Side-chain swaps in a minibinder against YslB

The target is YslB, an uncharacterized protein from Bacillus subtilis. Its site is a mostly helical surface bordered by loops, where methionine and tryptophan side chains lie among acidic and basic ones.

Target sequence: MKSKFEASIDNLKEIEMNAYAYELIREIVLPDMLGQDYSSMMYWAGKHLARKFPLESWEEFPAFFEEAGWGTLTNVSAKKQELEFELEGPIISNRLKHQKEPCFQLEAGFIAEQIQLMNDQIAESYEQVKKRADKVVLTVKWDMKDPV

The starting binder has 78 residues and meets the site with two helices: GLTQKEKNERFVRLQRYDEAKFAALVDSIVARYDAEAADSSSEEKKAMLEMEKQIVLGLKAAFAKQIQEMIDEFLRKN

Predicted structure:
């Protein structure tokens, strides 16, 4: 399902810009505005974003991440009710090197909402930052039970 | 299998559940801002907390609007 909003910005995929511009908003402006609530708000922002850009399967996540400039995503485990991904790349490396408390809740919330929409089941995801391994692990789990 | 009516009801319940979770999160943040403002003697800090409060309340409203629009579109298609 493709929203009007998603369709209206597809042309931007052909425009290049510096990671610096993205990181100014992502790692300076937004954290300064949201303070201690940045992490939790970004998770829900990720879910909000996923609703504007619904995907048909989790196999599409790597391509979306590349197009969005979020890094290189690789699936490393696929179980009945759990998926695990690793996120790597130059922008990830730079963020892990220079940020005291790097946050990937936007990506986590995005993945959670996509899986929730695909499976029509409650899904939650979480991040594990592996600074020494220069990567982030994103895990999404969903529940077969009706949310009530 | 579920009937289409049952699928629709499940979809709506899931979206309302997410809406309620986010609303509860925002409400807890607002309560913290109110408590911090009541405990502060700095008018500058109080003004900043009020501004932050209005931002998160705005996000709650925007999320609720998105949820309603998504429910409406889903039911129209199904």
């Amino acid at each position: 399902m493709k929203s009007k909003f998603e369709a209206s910005i597809d042309n931007l995929k052909e425009i290049e810009m510096n990671a610096y511009a993205y990181e100014l908003i992502r790692e300076i402006v937004l954290p300064d505005m949201l303070g201690q609530d940045y992490s939790s708000m970004m998770y829900w922002a990720g879910k909000h974003l996923a609703r504007k850009f619904p995907l048909e399967s989790w196999e599409e996540f790597p391509a979306f991440f590349e197009e969005a400039g979020w890094g290189t995503l690789t699936n490393v485990s696929a179980k009945k009710q759990e998926l695990e991904f690793e996120l790597e790349g130059p922008i990830i490396s730079n963020r892990l090197k220079h940020q005291k408390e790097p946050c990937f809740q936007l990506e986590a919330g995005f993945i959670a909402e996509q899986i929730q929409l695909m499976n029509d089941q409650i899904a939650e995801s979480y991040e594990q930052v592996k600074k020494r391994a220069d990567k982030v692990v994103l895990t999404v789990k969903w529940d077969m039970k009706d949310p009530v | 299998g579920l009937t289409q009516k049952e699928k629709n009801e499940r979809f709506v319940r899931l979206q309302r559940y997410d809406e309620a979770k986010f609303a509860a999160l925002v409400d807890s943040i607002v309560a913290r801002y109110d408590a911090e403002a009541a405990d502060s003697s700095s008018e500058e800090k109080k003004a900043m907390l009020e501004m932050e409060k209005q931002i998160v309340l705005g996000l709650k409203a925007a999320f609720a609007k998105q949820i309603q629009e998504m429910i409406d579109e889903f039911l129209r298609k199904n």

The structures and outcomes here are all computed, and no affinity measurement backs them. Each variant is built on the running best and compared with it, beginning with the starting binder.

R32N is far inferior by the score. On binder helix 1, Arg32 forms a salt bridge with target Asp37 and lies against target Gln36, hydrogen bonding to it. The shorter, neutral Asn only grazes Gln36, and binder Tyr33 also loses its hydrogen bond to Asp37. Reach and positive charge both seem useful here, and Arg32 stays.

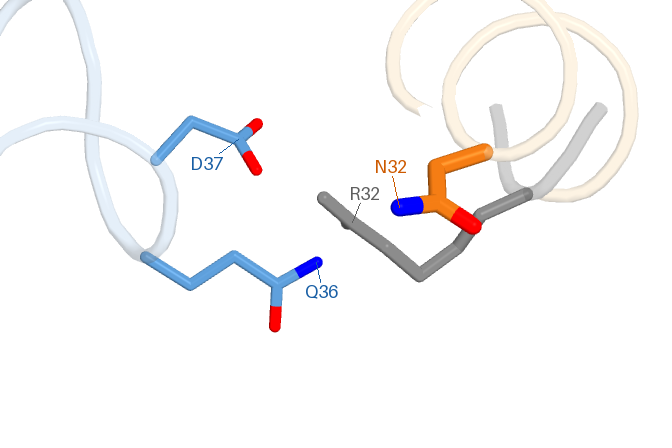
R32N beside target Gln36 and Asp37, with the old side chain in gray, the new one in orange and target residues in blue. Dashes in these pictures mark polar contacts in a single prediction; the text goes by what most predictions agree on, which may be fewer bonds.

L14I+F63N is predicted to improve binding. On helix 1, Ile14 keeps the leucine's contacts with target Gln116, Asp120, Gln121 and Ile122, though not Pro147. On helix 2, Asn63 trades the ring's packing against target Trp44 and Arg51 for a hydrogen bond to Arg51. Neither swap can be credited alone, and both enter the running best.

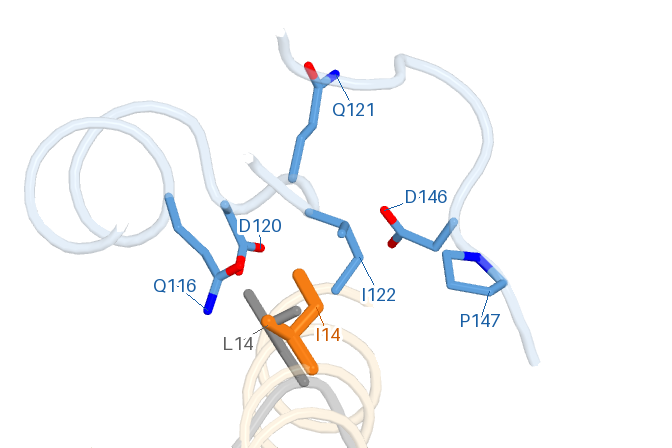
L14I among target Gln116, Asp120, Gln121, Ile122 and Pro147.

L25H+E52W is probably inferior by the score. Binder His25 adds a hydrogen bond to its contact with target Ser40, and Trp52 rests on target Met33, which the glutamate hardly reached. Elsewhere, binder Arg10 loses its salt bridge to target Asp120, and binder Gln66 a hydrogen bond to target His48. These losses may outweigh the gains, and the pair is dropped.

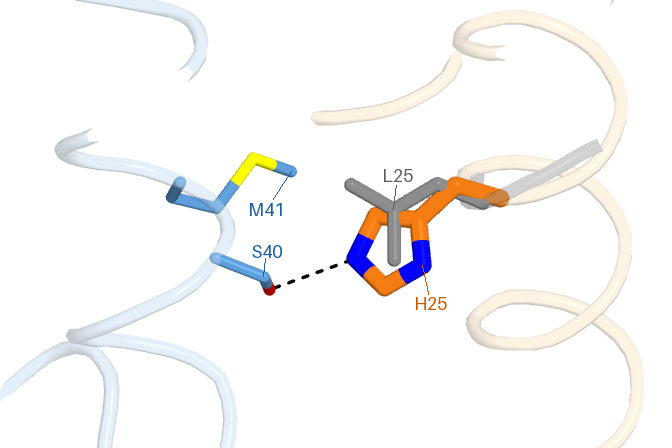
L25H next to target Ser40 and Met41.

D18N+M70Y is predicted to impair binding severely. Binder Asp18 forms salt bridges with target Lys47 and Arg51 while sitting near the like-charged Glu113. Asn gives up the bridges but hydrogen bonds to target Glu113 and Gln116 and touches Trp44. On helix 2, Tyr70 keeps the methionine's contact with target Arg51 and adds Leu117, while binder Arg10 loses its bridge to target Asp120. This variant cannot say which swap does the harm.

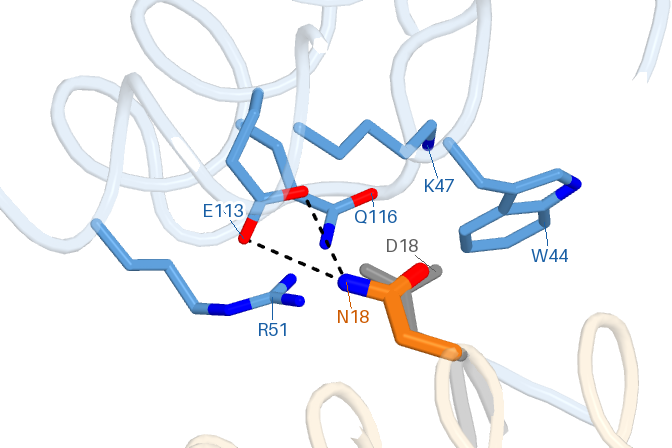
D18N amid target Trp44, Lys47, Arg51, Glu113 and Gln116.

R13K leaves the score about level. Binder Lys13 still touches target Val148 but lacks the arginine's salt bridge to Asp146, while binder Arg10 gains a hydrogen bond to the backbone of target Lys145. The lost bridge appears dispensable or readily offset, and the running best is unchanged.

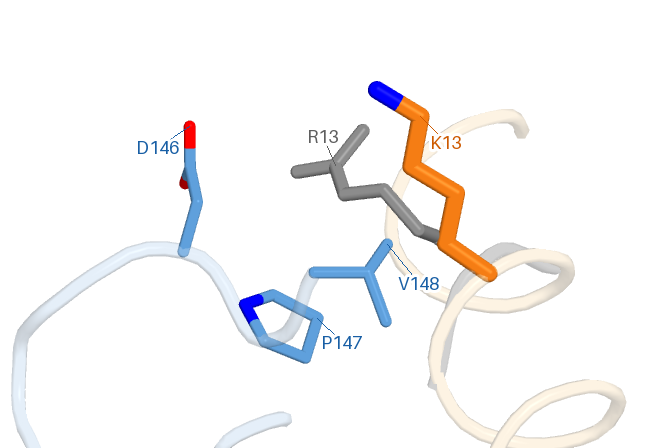
R13K by target Asp146, Pro147 and Val148.

D18Y+I29Y comes out far inferior by the score. Binder Tyr18 exchanges the salt bridges for packing against target Trp44, Gln116 and Ile122 and a hydrogen bond to the Ala123 backbone. Further along helix 1, Tyr29 keeps contact with target Asp37, reaches Met41 and hydrogen bonds to Ser40, which binder Leu25 no longer touches. The large rings may disturb how the helix sits, though their effects cannot be separated.

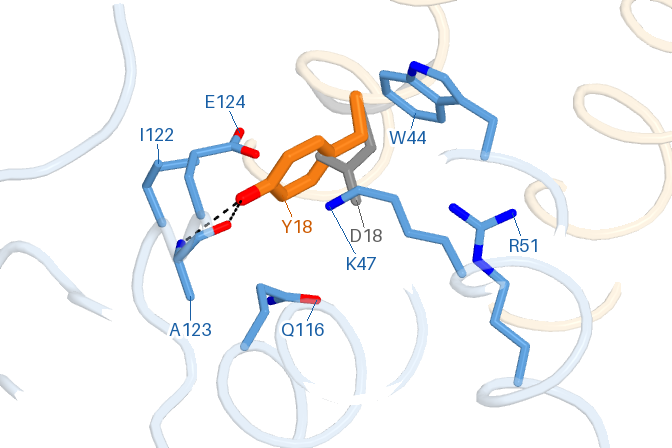
D18Y with target Trp44, Lys47, Arg51, Gln116, Ile122 and Ala123.

With D18E+N63M, predicted binding is impaired. Binder Glu18 bridges to target Lys47 but not Arg51, and lies near the acidic Glu124 as well as Glu113. Binder Met63 replaces the hydrogen bond to target Arg51 with packing against Trp44 and Arg51. Taking these polar partners from the arginine is a plausible cost, and neither swap is kept.

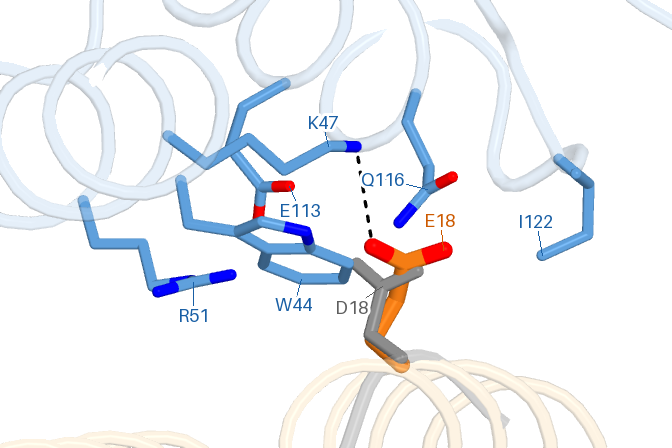
D18E among target Trp44, Lys47, Arg51, Glu113 and Gln116.

I14Y+R32Q is inferior by the score, by a wide margin. The binder can no longer be placed reliably on the target, so its new contacts cannot be read. Tyr may be too large for the spot that binder Ile14 fills beside target Gln116 and Ile122, and Gln lacks the charge that binder Arg32 offers target Asp37. Either could be responsible.

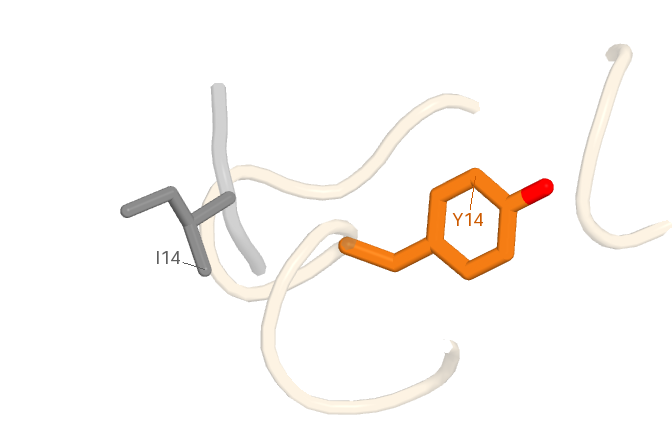
I14Y with the old binder laid onto the new pose, and no target residue near enough to draw.

D18E alone makes no appreciable difference to the score. Here binder Glu18 keeps the bridges to target Lys47 and Arg51 and the hydrogen bond to Gln116, despite the nearby Glu113 and Glu124. The earlier setback with D18E+N63M therefore points to Met63, or to the combination. Asp18 remains.

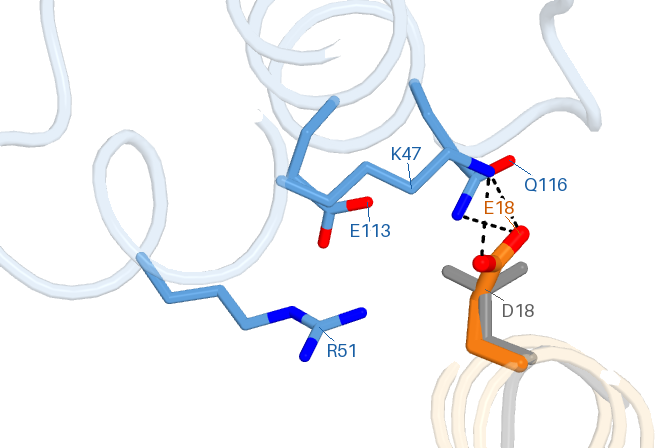
D18E beside target Lys47, Arg51, Glu113 and Gln116.

F22I+M70Y is expected to impair binding greatly. On helix 1, Ile22 touches target Trp44 but loses the phenylalanine's contact with Met41. Binder Tyr70 again lies against target Arg51 and Leu117, and binder Arg10 again loses its bridge to target Asp120. Tyr70 is suspect because both variants carrying it fall sharply, but neither isolates it.

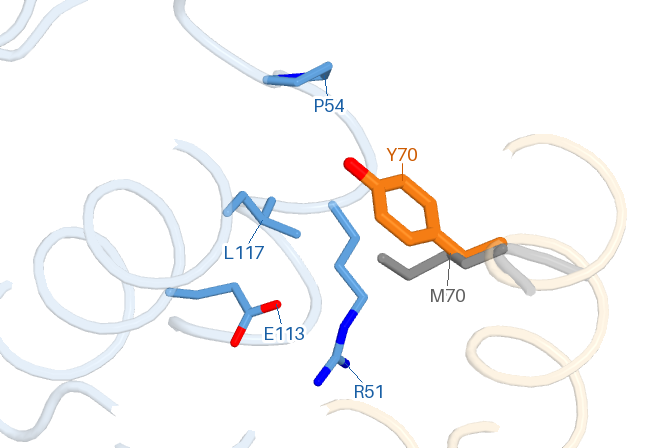
M70Y near target Arg51, Pro54, Glu113 and Leu117.

F22L is superior by the score. Binder Leu22 likewise keeps target Trp44 and lets go of Met41, but now helix 2 makes new contacts, Val56 with target Met41 and Ile55 with target Met33 and Leu34. Leucine, smaller than Phe and branched further from the backbone than Ile, may let that helix settle closer. This variant becomes the running best.

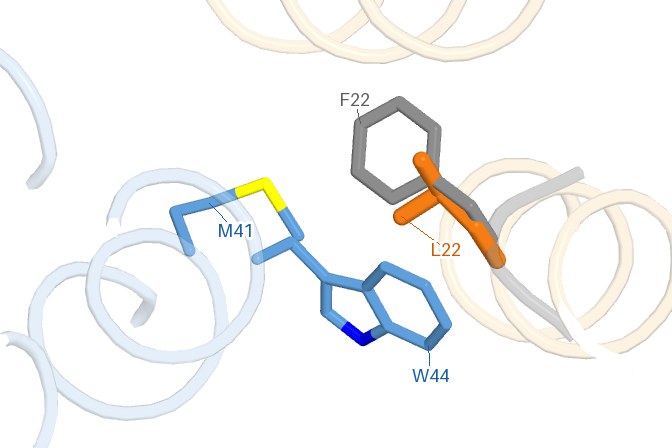
F22L alongside target Met41 and Trp44.

E52R+L59A is predicted to improve binding slightly. Where binder Glu52 only skims target Asp32 and Met33, Arg hydrogen bonds to their backbones and lies along Met33 and Leu34. Binder Ala59 gives up most of the leucine's contact with target Met41. The arginine's new bonds are a likely source of the gain, although the swaps are not tested apart. Both are carried forward.

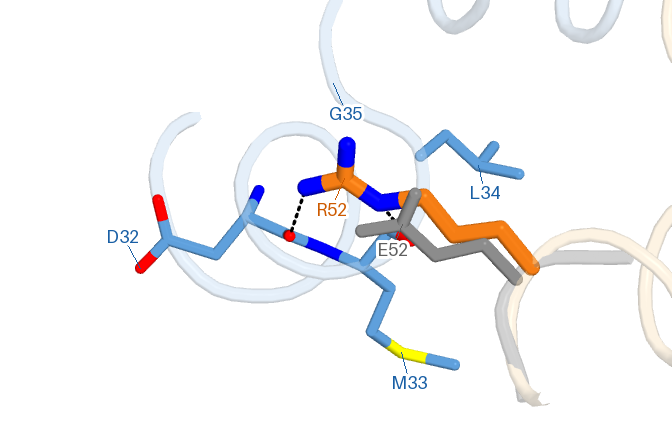
E52R next to target Asp32, Met33, Leu34 and Gly35.

K21R+N63Y scores about the same as the running best. Binder Arg21 preserves the lysine's contact with target Trp44 and its bridge to Glu124, but approaches the positive Lys47. Binder Tyr63 trades the hydrogen bond to target Arg51 for contact with Trp44, Ala45 and His48. Gains and costs may cancel, and the pair is not adopted.

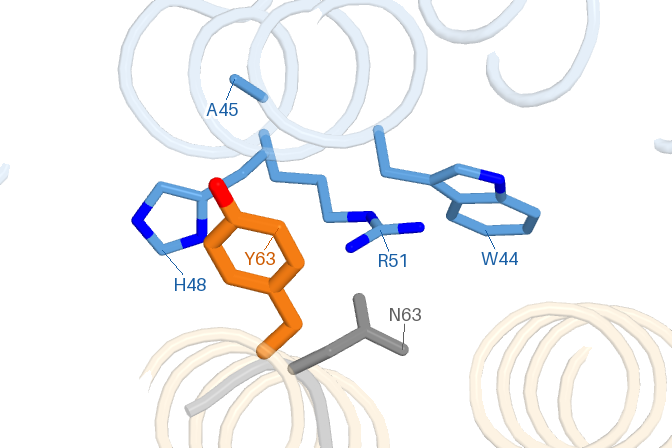
N63Y with target Trp44, Ala45, His48 and Arg51.

L22F+S28E leaves predicted binding essentially unchanged. Binder Phe22 regains target Met41, while Glu28, like the serine before it, has no lasting contact with the target. Target Trp44 loses binder Asp18 and Lys21 but gains binder Ala59 and Asn63. Leucine's earlier advantage may thus depend on its surroundings, such as position 59. The running best keeps Leu22 and Ser28.

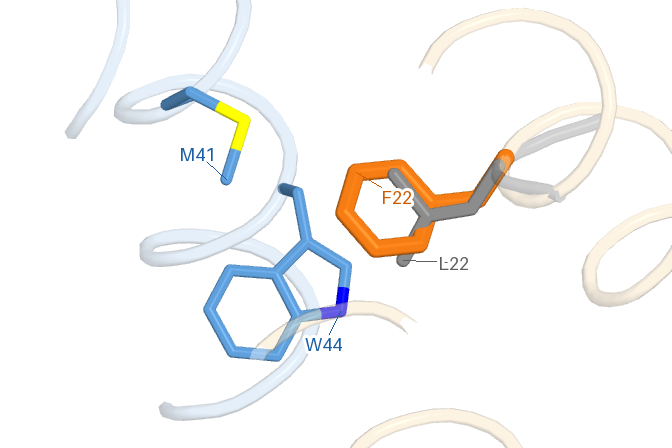
L22F beside target Met41 and Trp44.

By the score, L22F+R52Y is inferior. Binder Phe22 again touches target Met41 and Trp44. Binder Tyr52 lies across target Met33, Leu34 and Gly35 without the arginine's backbone hydrogen bonds, and binder Asp18 loses its hydrogen bond to target Gln116. Since Phe22 is tolerated in the preceding variant, replacing Arg52 is the likelier cause.

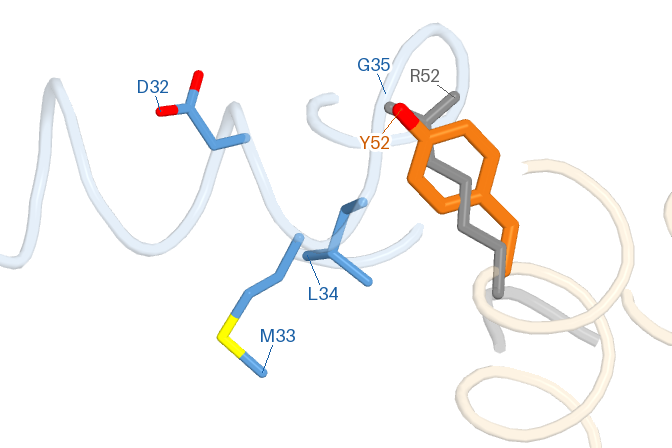
R52Y by target Asp32, Met33, Leu34 and Gly35.

N63E is roughly neutral by the score. Binder Glu63 turns the hydrogen bond with target Arg51 into a salt bridge and hydrogen bonds to target His48, while binder Arg10 loses its bridge to target Asp120. The new charge pair brings no evident net benefit, so Asn63 stays.

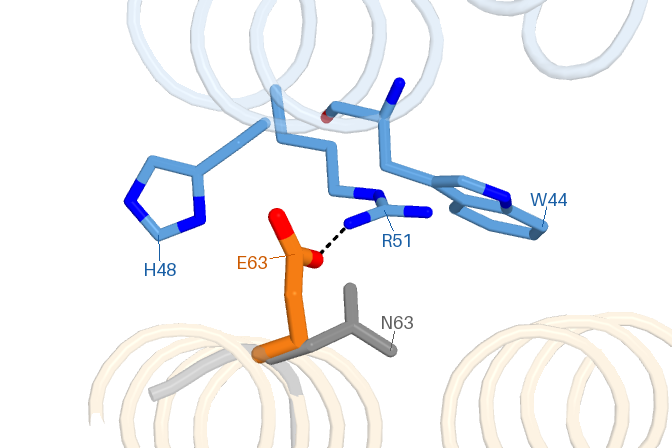
N63E near target Trp44, His48 and Arg51.

With D18T, predicted binding holds steady. Binder Thr18 retains the contact with target Trp44 and the hydrogen bond to Gln116, shedding both the bridges to Lys47 and Arg51 and the repulsion from Glu113. Those changes may balance, which suggests that lost charge alone does not explain the fall with D18N+M70Y. The swap is not retained.

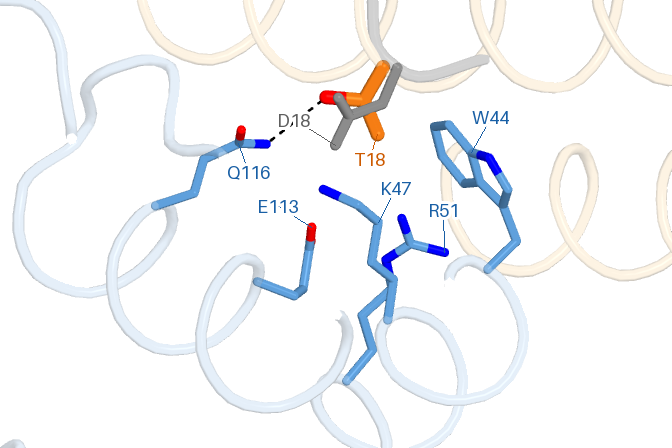
D18T amid target Trp44, Lys47, Arg51, Glu113 and Gln116.

The best design overall carries L14I+F22L+E52R+L59A+F63N. It is far superior to the start by the score, and its interface is predicted with confidence.

Final sequence: GLTQKEKNERFVRIQRYDEAKLAALVDSIVARYDAEAADSSSEEKKAMLEMRKQIVLGAKAANAKQIQEMIDEFLRKN

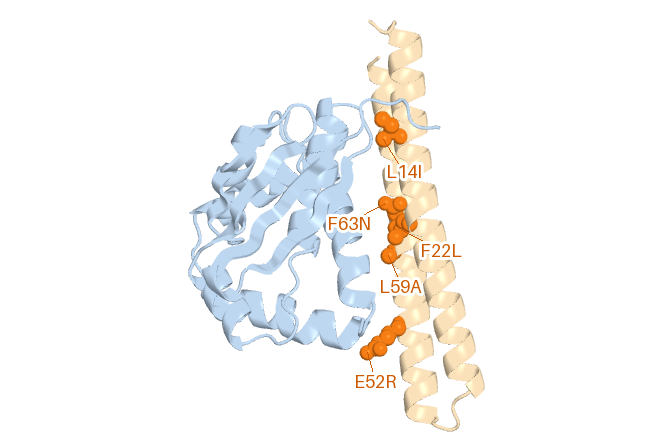
The whole final complex, with the target in pale blue, the binder in pale orange and side chains that differ from the start as orange spheres.

On binder helix 1, the predictions favor a long, positive side chain at position 32 facing target Asp37, the clearest requirement shown by a single swap. They favor aliphatic Ile14 against target Gln116 and Asp120 through Ile122, and a hydrophobic residue at 22 against target Trp44, with Leu matching or beating Phe. Binder position 18 accepts Asp, Glu or Thr, each able to hydrogen bond to target Gln116. Binder Arg10 and Lys21 pair with target Asp120 and Glu124, though no variant removes their charges.

On helix 2, the predictions favor Arg52 reaching the backbone of target Asp32 and Met33, alongside a small Ala59. Binder position 63 does well with Asn or Glu as a polar partner for target Arg51, and Tyr is tolerated there together with K21R. The swap most clearly to avoid is R32N. Tyr at binder positions 14, 18, 29, 52 or 70 and Met at 63 also look unfavorable, although each is seen only beside another swap. Across this site, extra contact from a larger side chain is no guarantee of better predicted binding.